A tryptophan on one of the target's helices offers a broad aromatic face to a binder, with acidic side chains nearby. The target is a kinesin light chain from leotiomyceta, possibly just one domain of it.

Target sequence: MTSMASLASTYRNQGRWKEAEELYLQAIEAHKQVLGPEHPDTLTSMTNLASTYWDQGRWKDAEILQLQVTDTLTQVLGPEHPHTLTSMANLALTCLDQGIWKEAEKLNVQVMETRKQVLGPEHPDTLTSMNNLAHTLRSSGQYTAALQLMAECVQLRDRKLGPDHPHTISSKSALNEWRGKVDSPSGTDGACNETFRGRNRKAGTVESNSVE

Starting minibinder, 69 residues: EDEDDEFSDAAMERYLQEAKRQVVEELKKRGASPEEIRAEAALRLANYSFNWRRFRRRGGGSLVFVLLI

Predicted structure:
Amino acid sequence: MTSMASLASTYRNQGRWKEAEELYLQAIEAHKQVLGPEHPDTLTSMTNLASTYWDQGRWKDAEILQLQVTDTLTQVLGPEHPHTLTSMANLALTCLDQGIWKEAEKLNVQVMETRKQVLGPEHPDTLTSMNNLAHTLRSSGQYTAALQLMAECVQLRDRKLGPDHPHTISSKSALNEWRGKVDSPSGTDGACNETFRGRNRKAGTVESNSVE
Amino acid sequence: EDEDDEFSDAAMERYLQEAKRQVVEELKKRGASPEEIRAEAALRLANYSFNWRRFRRRGGGSLVFVLLI
């Protein structure tokens, strides 16, 4: 069972998607029978299969598995557990990738508010949720709200993590790019969404707080 | 790209190793068995690996670095 999952991960890392998928499906079934559907190894194989589906652009299939993992973690560990919140954050990323902005925003708000309550408003994981929500707001065209939230995130990251921390640098870079768009002439063609001549993928990056 | 990029695979590996160390330390403090530590760490790192793979393919931004609760 663990050996099948390990081999599947090797195939996934080699880009052998079909072989990885077949082994993950076998590992999931074996783990369910031996360990149960709620065991961390079962959920790990489901999470890695969802990642494999995502790699292939099969985002709906990834979403389905991520929702099952999130629902299971909610039932077993509760809605405030770090694993549950990380799973929700990853589901939000997959929703964002599909252009399901309202659902992505809903999930990110839930994760961020829960982390504020459990860990505090300045905890690094809370700040990751702020960053991810800001990127989601940006992608959905809520530019003012995105700027406000990212500015707060940057201020807190600078103070709590320091100016040289990779997360602080990343959020500062996004904020500066978004402020540059605001300072640009309004004639940036429509000024609606991603009119950065297609080069604004850094500002569209969403950090998932799947860590730990 | 031979530059020391903050988003390089080497930087990613450093953060992944630290995240793993923090998870293991937290679980040891809770009295988790070695098997529980292995299983829980694997699940947490699978979610982190999803983030990294998505970041590499969608571009931009830093990866999530999580301090232990």
């Amino acid at each position: 069972m663990t050996s099948m999952a390990s081999l599947a991960s090797t195939y996934r890392n080699q880009g052998r998607w079909k072989e990885a998928e077949e082994l993950y499906l076998q590992a999931i079934e074996a783990h369910k029978q031996v360990l149960g559907p709620e065991h961390p190894d079962t959920l790990t194989s489901m999470t890695n299969l969802a990642s494999t589906y995502w790699d292939q652009g099969r985002w709906k299939d990834a979403e389905i598995l991520q929702l099952q993992v999130t629902d299971t973690l909610t039932q077993v560990l509760g809605p405030e557990h770090p694993h549950t919140l990380t799973s929700m954050a990853n589901l939000a990323l997959t929703c964002l990738d599909q252009g399901i902005w309202k659902e992505a925003e809903k999930l990110n708000v839930q994760v961020m508010e829960t982390r504020k309550q459990v860990l505090g408003p300045e905890h690094p994981d809370t700040l990751t949720s702020m960053n991810n929500l800001a990127h989601t707001l940006r992608s959905s065209g809520q530019y003012t709200a995105a700027l406000q939230l990212m500015a707060e995130c940057v201020q807190l990251r600078d103070r709590k993590l320091g100016p040289d921390h990779p997360h602080t640098i990343s959020s500062k870079s996004a904020l500066n790019e978004w402020r540059g768009k605001v300072d640009s002439p309004s004639g940036t063609d429509g000024a609606c969404n991603e009119t950065f001549r297609g080069r604004n993928r850094k500002a569209g990056t969403v950090e998932s707080n799947s860590v730990e | 790209e031979d530059e020391d990029d903050e988003f390089s695979d080497a930087a990613m590996e450093r953060y992944l190793q630290e995240a793993k160390r923090q998870v293991v330390e937290e679980l040891k403090k809770r009295g988790a068995s070695p098997e529980e530590i292995r299983a829980e760490a694997a699940l947490r790192l699978a979610n982190y690996s999803f983030n990294w793979r998505r970041f590499r393919r969608r571009g931009g931004g830093s990866l999530v670095f999580v301090l232990l609760i």

All structures and outcomes here were predicted by computer, and nothing was measured. The binder began with its second helix lying across the target's Trp54 and its tail reaching His167. Each step modified the reference, meaning the best design so far.

## Step 1: Leu43, Leu63, Phe65

The binder's leucine 43 went to tryptophan, leucine 63 to alanine and phenylalanine 65 to proline. Leu43 had touched the target's Leu43, Thr44 and His83, while the other two met His167 and His165, respectively.

This design ranked higher and became the reference. In a shifted pose, Trp43 reached the target's Val69, Leu73 and Thr86, and Pro65 made a backbone hydrogen bond to His167. A large ring covering a mostly nonpolar patch is a plausible explanation, though no substitution was tested alone.

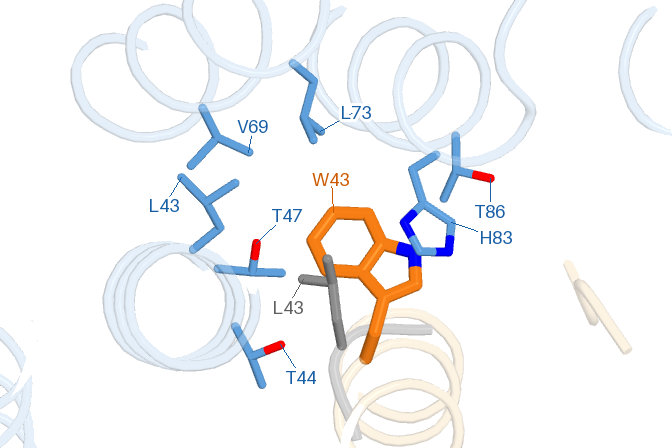
Leucine 43 to tryptophan, with the old side chain gray, the new one orange and target residues, including Val69, Leu73 and His83, blue. Throughout, dashed lines are the polar contacts of just the one model drawn; some don't hold up in repeat predictions, and the text doesn't count them.

## Step 2: Glu40

Binder glutamate 40, hydrogen-bonded to the target's His83, was changed to lysine.

The variant ranked far lower and was dropped. It had no reliable placement on the target. Lysine reverses the charge and cannot accept a hydrogen bond, so the His83 pairing probably mattered.

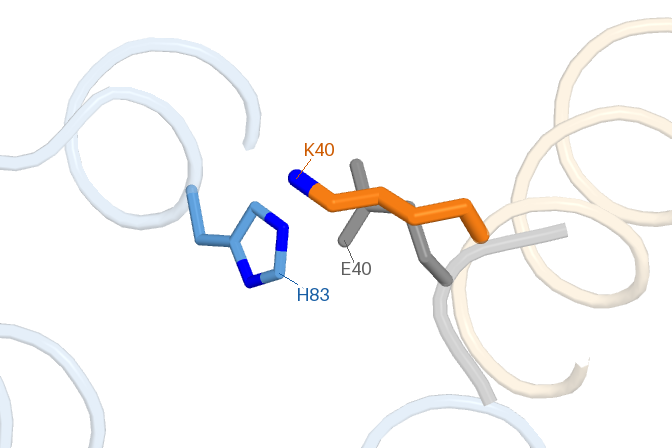
Glutamate 40 to lysine beside target His83, with the variant overlaid on the earlier pose.

## Step 3: Arg58, Ala63, Leu68

Next came binder arginine 58 to leucine, alanine 63 to valine and leucine 68 to proline. Arg58 had a salt bridge to the target's Asp97 and touched Glu207; the others only grazed the target.

The ranking hardly moved, so the reference stayed. Leu58 rested against the target's Trp54, while Val63 and Pro68 had no lasting contacts. Nonpolar packing may have offset the lost salt bridge.

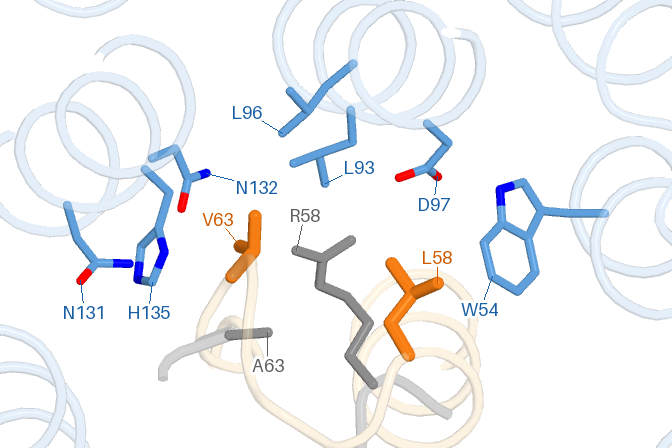
Arginine 58 to leucine and alanine 63 to valine, with target Trp54, Asp97 and Asn132.

## Step 4: Ala39

The binder's alanine 39, just brushing the target's Pro40 and Asp41, became methionine.

It ranked level with the reference and was not kept. Met39 pressed against both residues, but a greasy side chain beside a carboxylate presumably gained little.

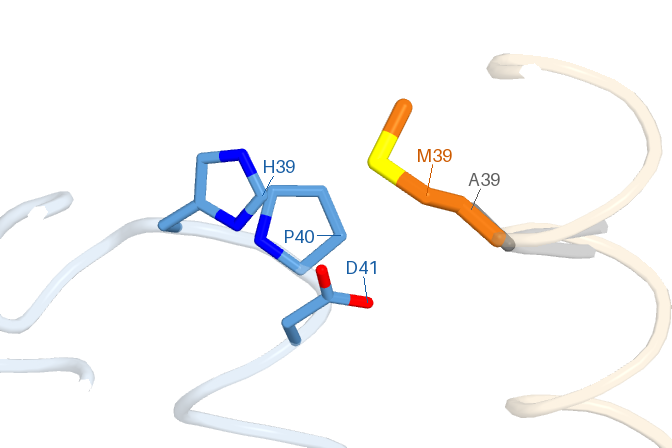
Alanine 39 to methionine near target His39, Pro40 and Asp41.

## Step 5: Asn51

Binder asparagine 51 was changed to leucine. It had been in light contact with the target's Asn90 and Leu93.

The result ranked higher and took over as the reference. Leu51 touched those residues just as lightly, so its own contacts do not explain the gain. Leucine favors a helix more than asparagine does, which may have helped. The pose also shifted, bringing binder Arg58 against target Asp97 and binder Val66 against target Pro166.

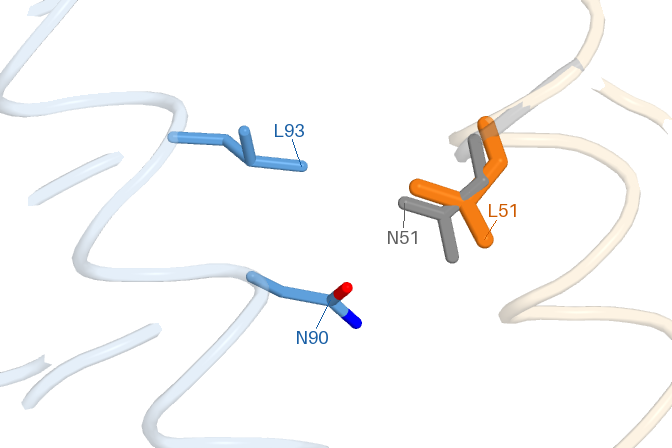
Asparagine 51 to leucine beside target Asn90 and Leu93.

## Step 6: Met12, Gly60, Val66

This step combined binder methionine 12 to phenylalanine, glycine 60 to methionine and valine 66 to aspartate. Met12 had skimmed the target's Asn13, Gly60 had no regular partner, and Val66 lay against Pro166 and His167.

The combination ranked lower and was discarded. Asp66 hydrogen-bonded to the target's Thr128 and His167, Met60 reached Glu212, and Phe12 sat free. Confining a charge may have cost more than those bonds returned, or the loop may have needed glycine's flexibility.

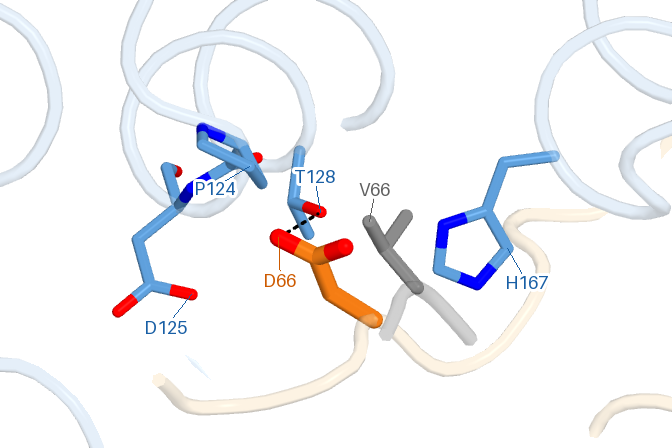
Valine 66 to aspartate near target Thr128 and His167, with the old binder overlaid on the new pose.

## Step 7: Trp43, Arg53, Val64

The binder's tryptophan 43 went to histidine, arginine 53 to phenylalanine and valine 64 to tyrosine. Trp43 had covered the target's Val69 and Leu73 patch, Arg53 had bonded to Asn13 and Asp55, and Val64 had grazed His167 and Ser170.

This variant ranked far lower and was abandoned. No trustworthy pose emerged. Histidine is smaller and more polar than tryptophan, and phenylalanine cannot form a salt bridge, so either could have been responsible.

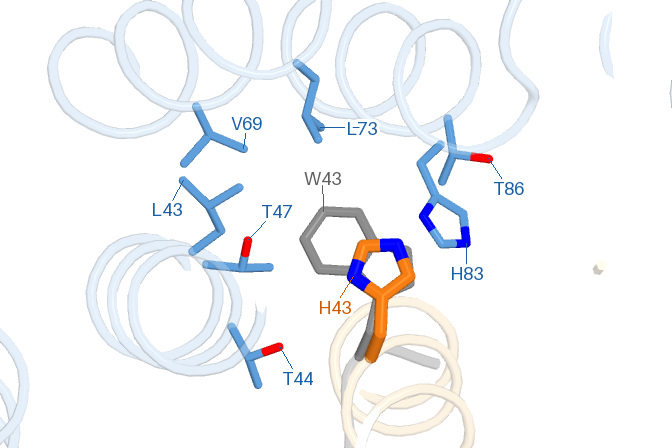
Tryptophan 43 to histidine, with target Leu43, Val69, Leu73 and His83.

## Step 8: Asn47, Arg54, Ala63

Here the binder substitutions were asparagine 47 to alanine, arginine 54 to glutamate and alanine 63 to glutamine. Asn47 had hydrogen-bonded to the target's Asn90, and Ala63 had brushed Asn132. Arg54 had lain on the target's Trp54 and Leu93 while pairing with Asp97.

The design ranked far below the reference, which stood. Its placement was too uncertain to read contacts from. Glutamate facing the target's Asp97 would probably be repelled, and alanine could not replace the Asn90 bond.

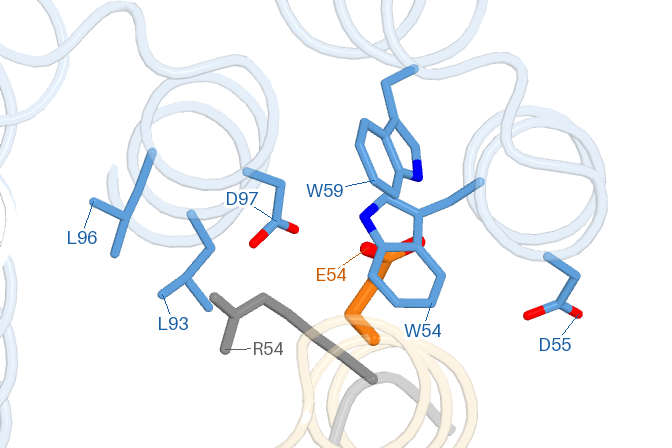
Arginine 54 to glutamate near target Trp54, Leu93 and Asp97, with the variant overlaid on the earlier pose.

## Step 9: Ser62

Binder serine 62, whose backbone hydrogen-bonded to the target's Asn131, became aspartate.

The rank was essentially unchanged, and the substitution was set aside. Asp62 formed a salt bridge with the target's Arg157, bonded to Thr128 and touched His167. Losing the Asn131 bond, along with binder Val66's contact with Pro166, may have cancelled the benefit.

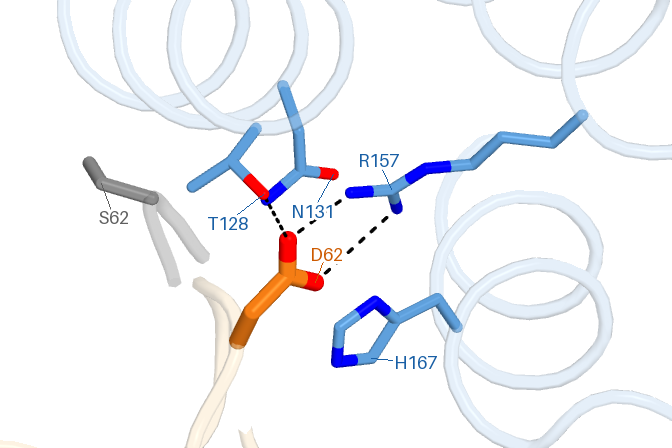
Serine 62 to aspartate near target Thr128, Asn131 and Arg157, with the old binder overlaid on the new pose.

## Step 10: Glu6, Phe50, Ala63

The binder's glutamate 6 went to serine, phenylalanine 50 to proline and alanine 63 to valine. Phe50 had nestled against the target's Ser51, Trp54 and Asn90, whereas the other two made little or no contact.

Ranking far lower, this set was rejected. Pro50 retained only the target's Ser51, and Ser6 and Val63 held nothing. Proline is the likeliest cause, since it removed the aromatic ring and tends to disrupt a helix.

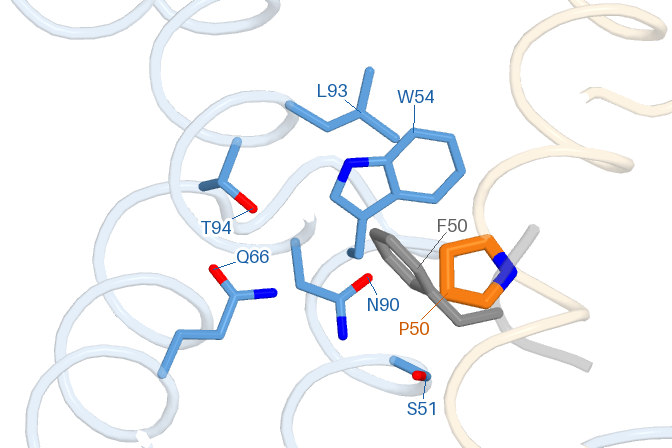
Phenylalanine 50 to proline, with target Ser51, Trp54 and Asn90.

## Step 11: Phe7, Asn47, Arg54

Binder phenylalanine 7 became leucine, with asparagine 47 to glutamate and arginine 54 to phenylalanine. Phe7 had no stable contact, while Asn47 and Arg54 supplied the bonds to the target's Asn90 and Asp97.

The outcome ranked far lower, leaving the reference in place. Phe54 spread over the target's Trp54, Leu93, Leu96 and Asp97 without a salt bridge, and Glu47 touched Thr86 but made no bond to Asn90. Extra packing apparently could not replace the polar pairings, although positions 47 and 54 were never varied separately.

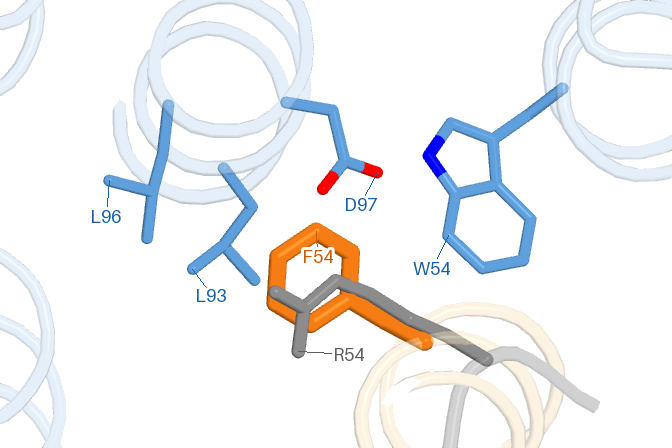
Arginine 54 to phenylalanine, with target Trp54, Leu93, Leu96 and Asp97.

## Step 12: Phe7, Arg53, Ala63

The binder took phenylalanine 7 to tryptophan, arginine 53 to tyrosine and alanine 63 to threonine. Phe7 and Ala63 had contributed little contact. Arg53 had bonded to the target's Asn13 and Asp55, despite lying near the like-charged Arg12.

This design also ranked far lower and was not retained. Tyr53 kept the Asn13 bond and leaned on Arg12, but the Asp55 salt bridge was gone, as was binder Ser49's bond to Arg12. Those losses may have outweighed any relief from repulsion.

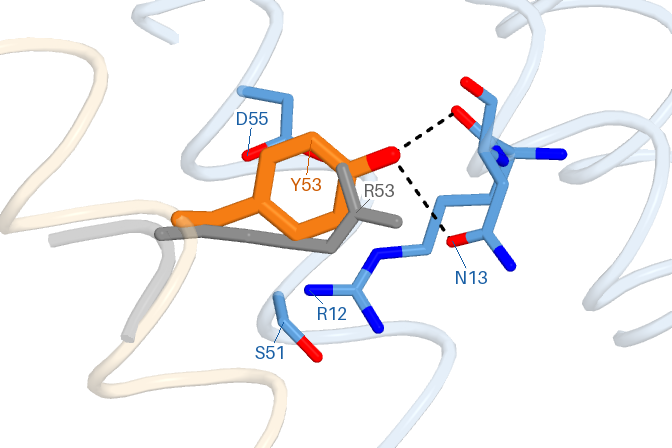
Arginine 53 to tyrosine, with target Arg12, Asn13 and Asp55.

## Step 13: Phe7, Ala39, Arg53

Binder phenylalanine 7 went to tyrosine, alanine 39 to glycine and arginine 53 to valine. Phe7 had been unengaged, Ala39 had skimmed the target's Asp41, and Arg53 had linked Asn13 and Asp55.

The variant ranked lower and was dropped. Val53 sat against the target's Ser51, Trp54 and Asp55, and binder Arg56 picked up the Asp55 salt bridge, perhaps softening the loss. Glycine and valine could also have weakened the helix.

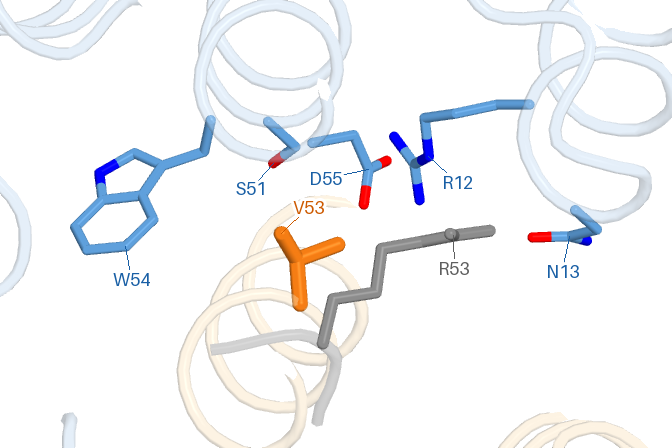
Arginine 53 to valine, with target Ser51, Trp54 and Asp55.

## Step 14: Asp4, Arg58, Val66

These binder substitutions were aspartate 4 to serine, arginine 58 to lysine and valine 66 to leucine. Asp4 had no steady partner, Arg58 met the target's Trp54 and Asp97, and Val66 met Pro166 and His167.

It ranked about even with the reference, which remained. Lys58 and Leu66 reproduced the old contacts, including the salt bridge, suggesting that similar chemistry was enough at both positions.

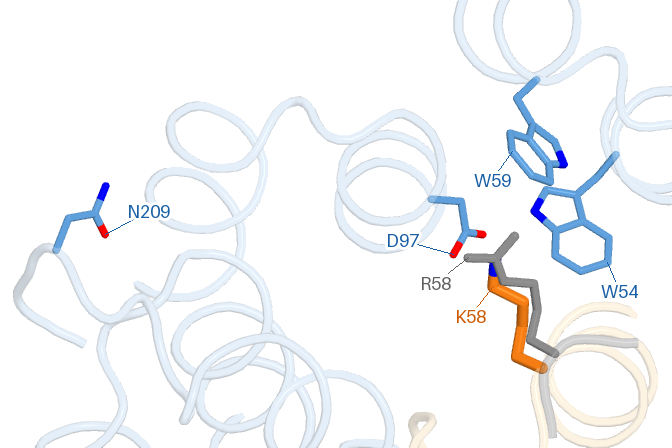
Arginine 58 to lysine, with target Trp54, Trp59 and Asp97.

## Step 15: Ala39, Trp52, Ser62

The binder's alanine 39 went to serine, tryptophan 52 to phenylalanine and serine 62 to aspartate. Ala39 had grazed the target's Asp41, Trp52 had no persistent contact, and Ser62 had bonded through its backbone to Asn131.

The design ranked higher and became the reference. Ser39 hydrogen-bonded to the target's Asp41, Asp62 again engaged Thr128 and Arg157, and Phe52 stayed unengaged. Binder Trp43 also gained the target's Leu43 and Thr44, and binder Phe55 gained Leu93. Asp62 alone had made no difference, so the gain probably needed Ser39, Phe52 or the combination.

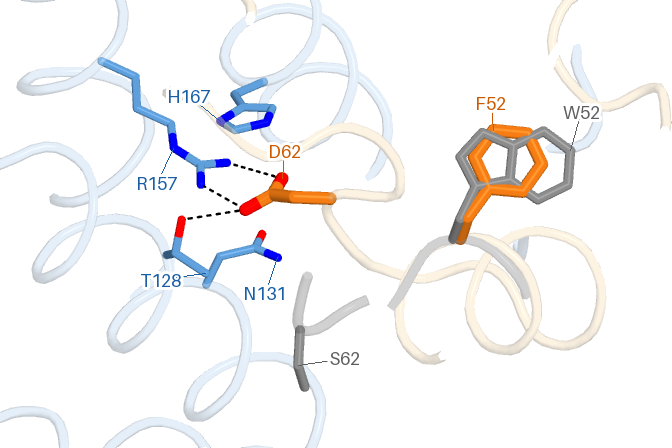
Serine 62 to aspartate and tryptophan 52 to phenylalanine, with target Thr128, Arg157 and His167 and the old binder overlaid on the new pose.

## What the target wants

The best design came from step 15 and carried the substitutions of steps 1, 5 and 15. It ranked far higher than the start, with a confidently predicted interface.

Final sequence: EDEDDEFSDAAMERYLQEAKRQVVEELKKRGASPEEIRSEAAWRLANYSFLFRRFRRRGGGDAVPVLLI

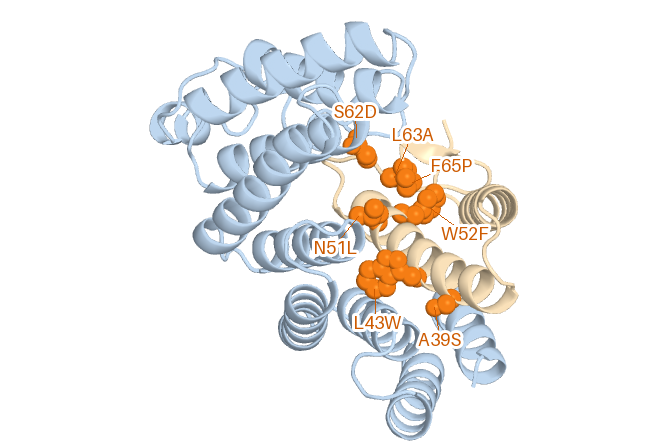
The final complex, with the target pale blue, the binder pale orange and side chains that differ from the start as orange spheres.

The predictions favor a helix combining aromatic packing with matched polar contacts. That means tryptophan at binder position 43 over the target's Val69 and Leu73, and phenylalanine at 50 against Trp54. Binder Glu40 and Asn47 suit the target's His83 and Asn90, while arginines at 53 and 54 suit its Asp55 and Asp97. Leucine is favored over asparagine at binder position 51. Of these, only positions 40 and 51 were tested alone.

Binder position 58 appears to tolerate lysine or leucine, and 66 either valine or leucine. Serine at 39 and aspartate at 62 fit the target's Asp41 and Arg157, though neither showed a benefit in isolation. The predictions argue against reversing the charge at binder positions 40 or 54, putting proline at 50, or trading the salt bridges at 53 and 54 for packing alone.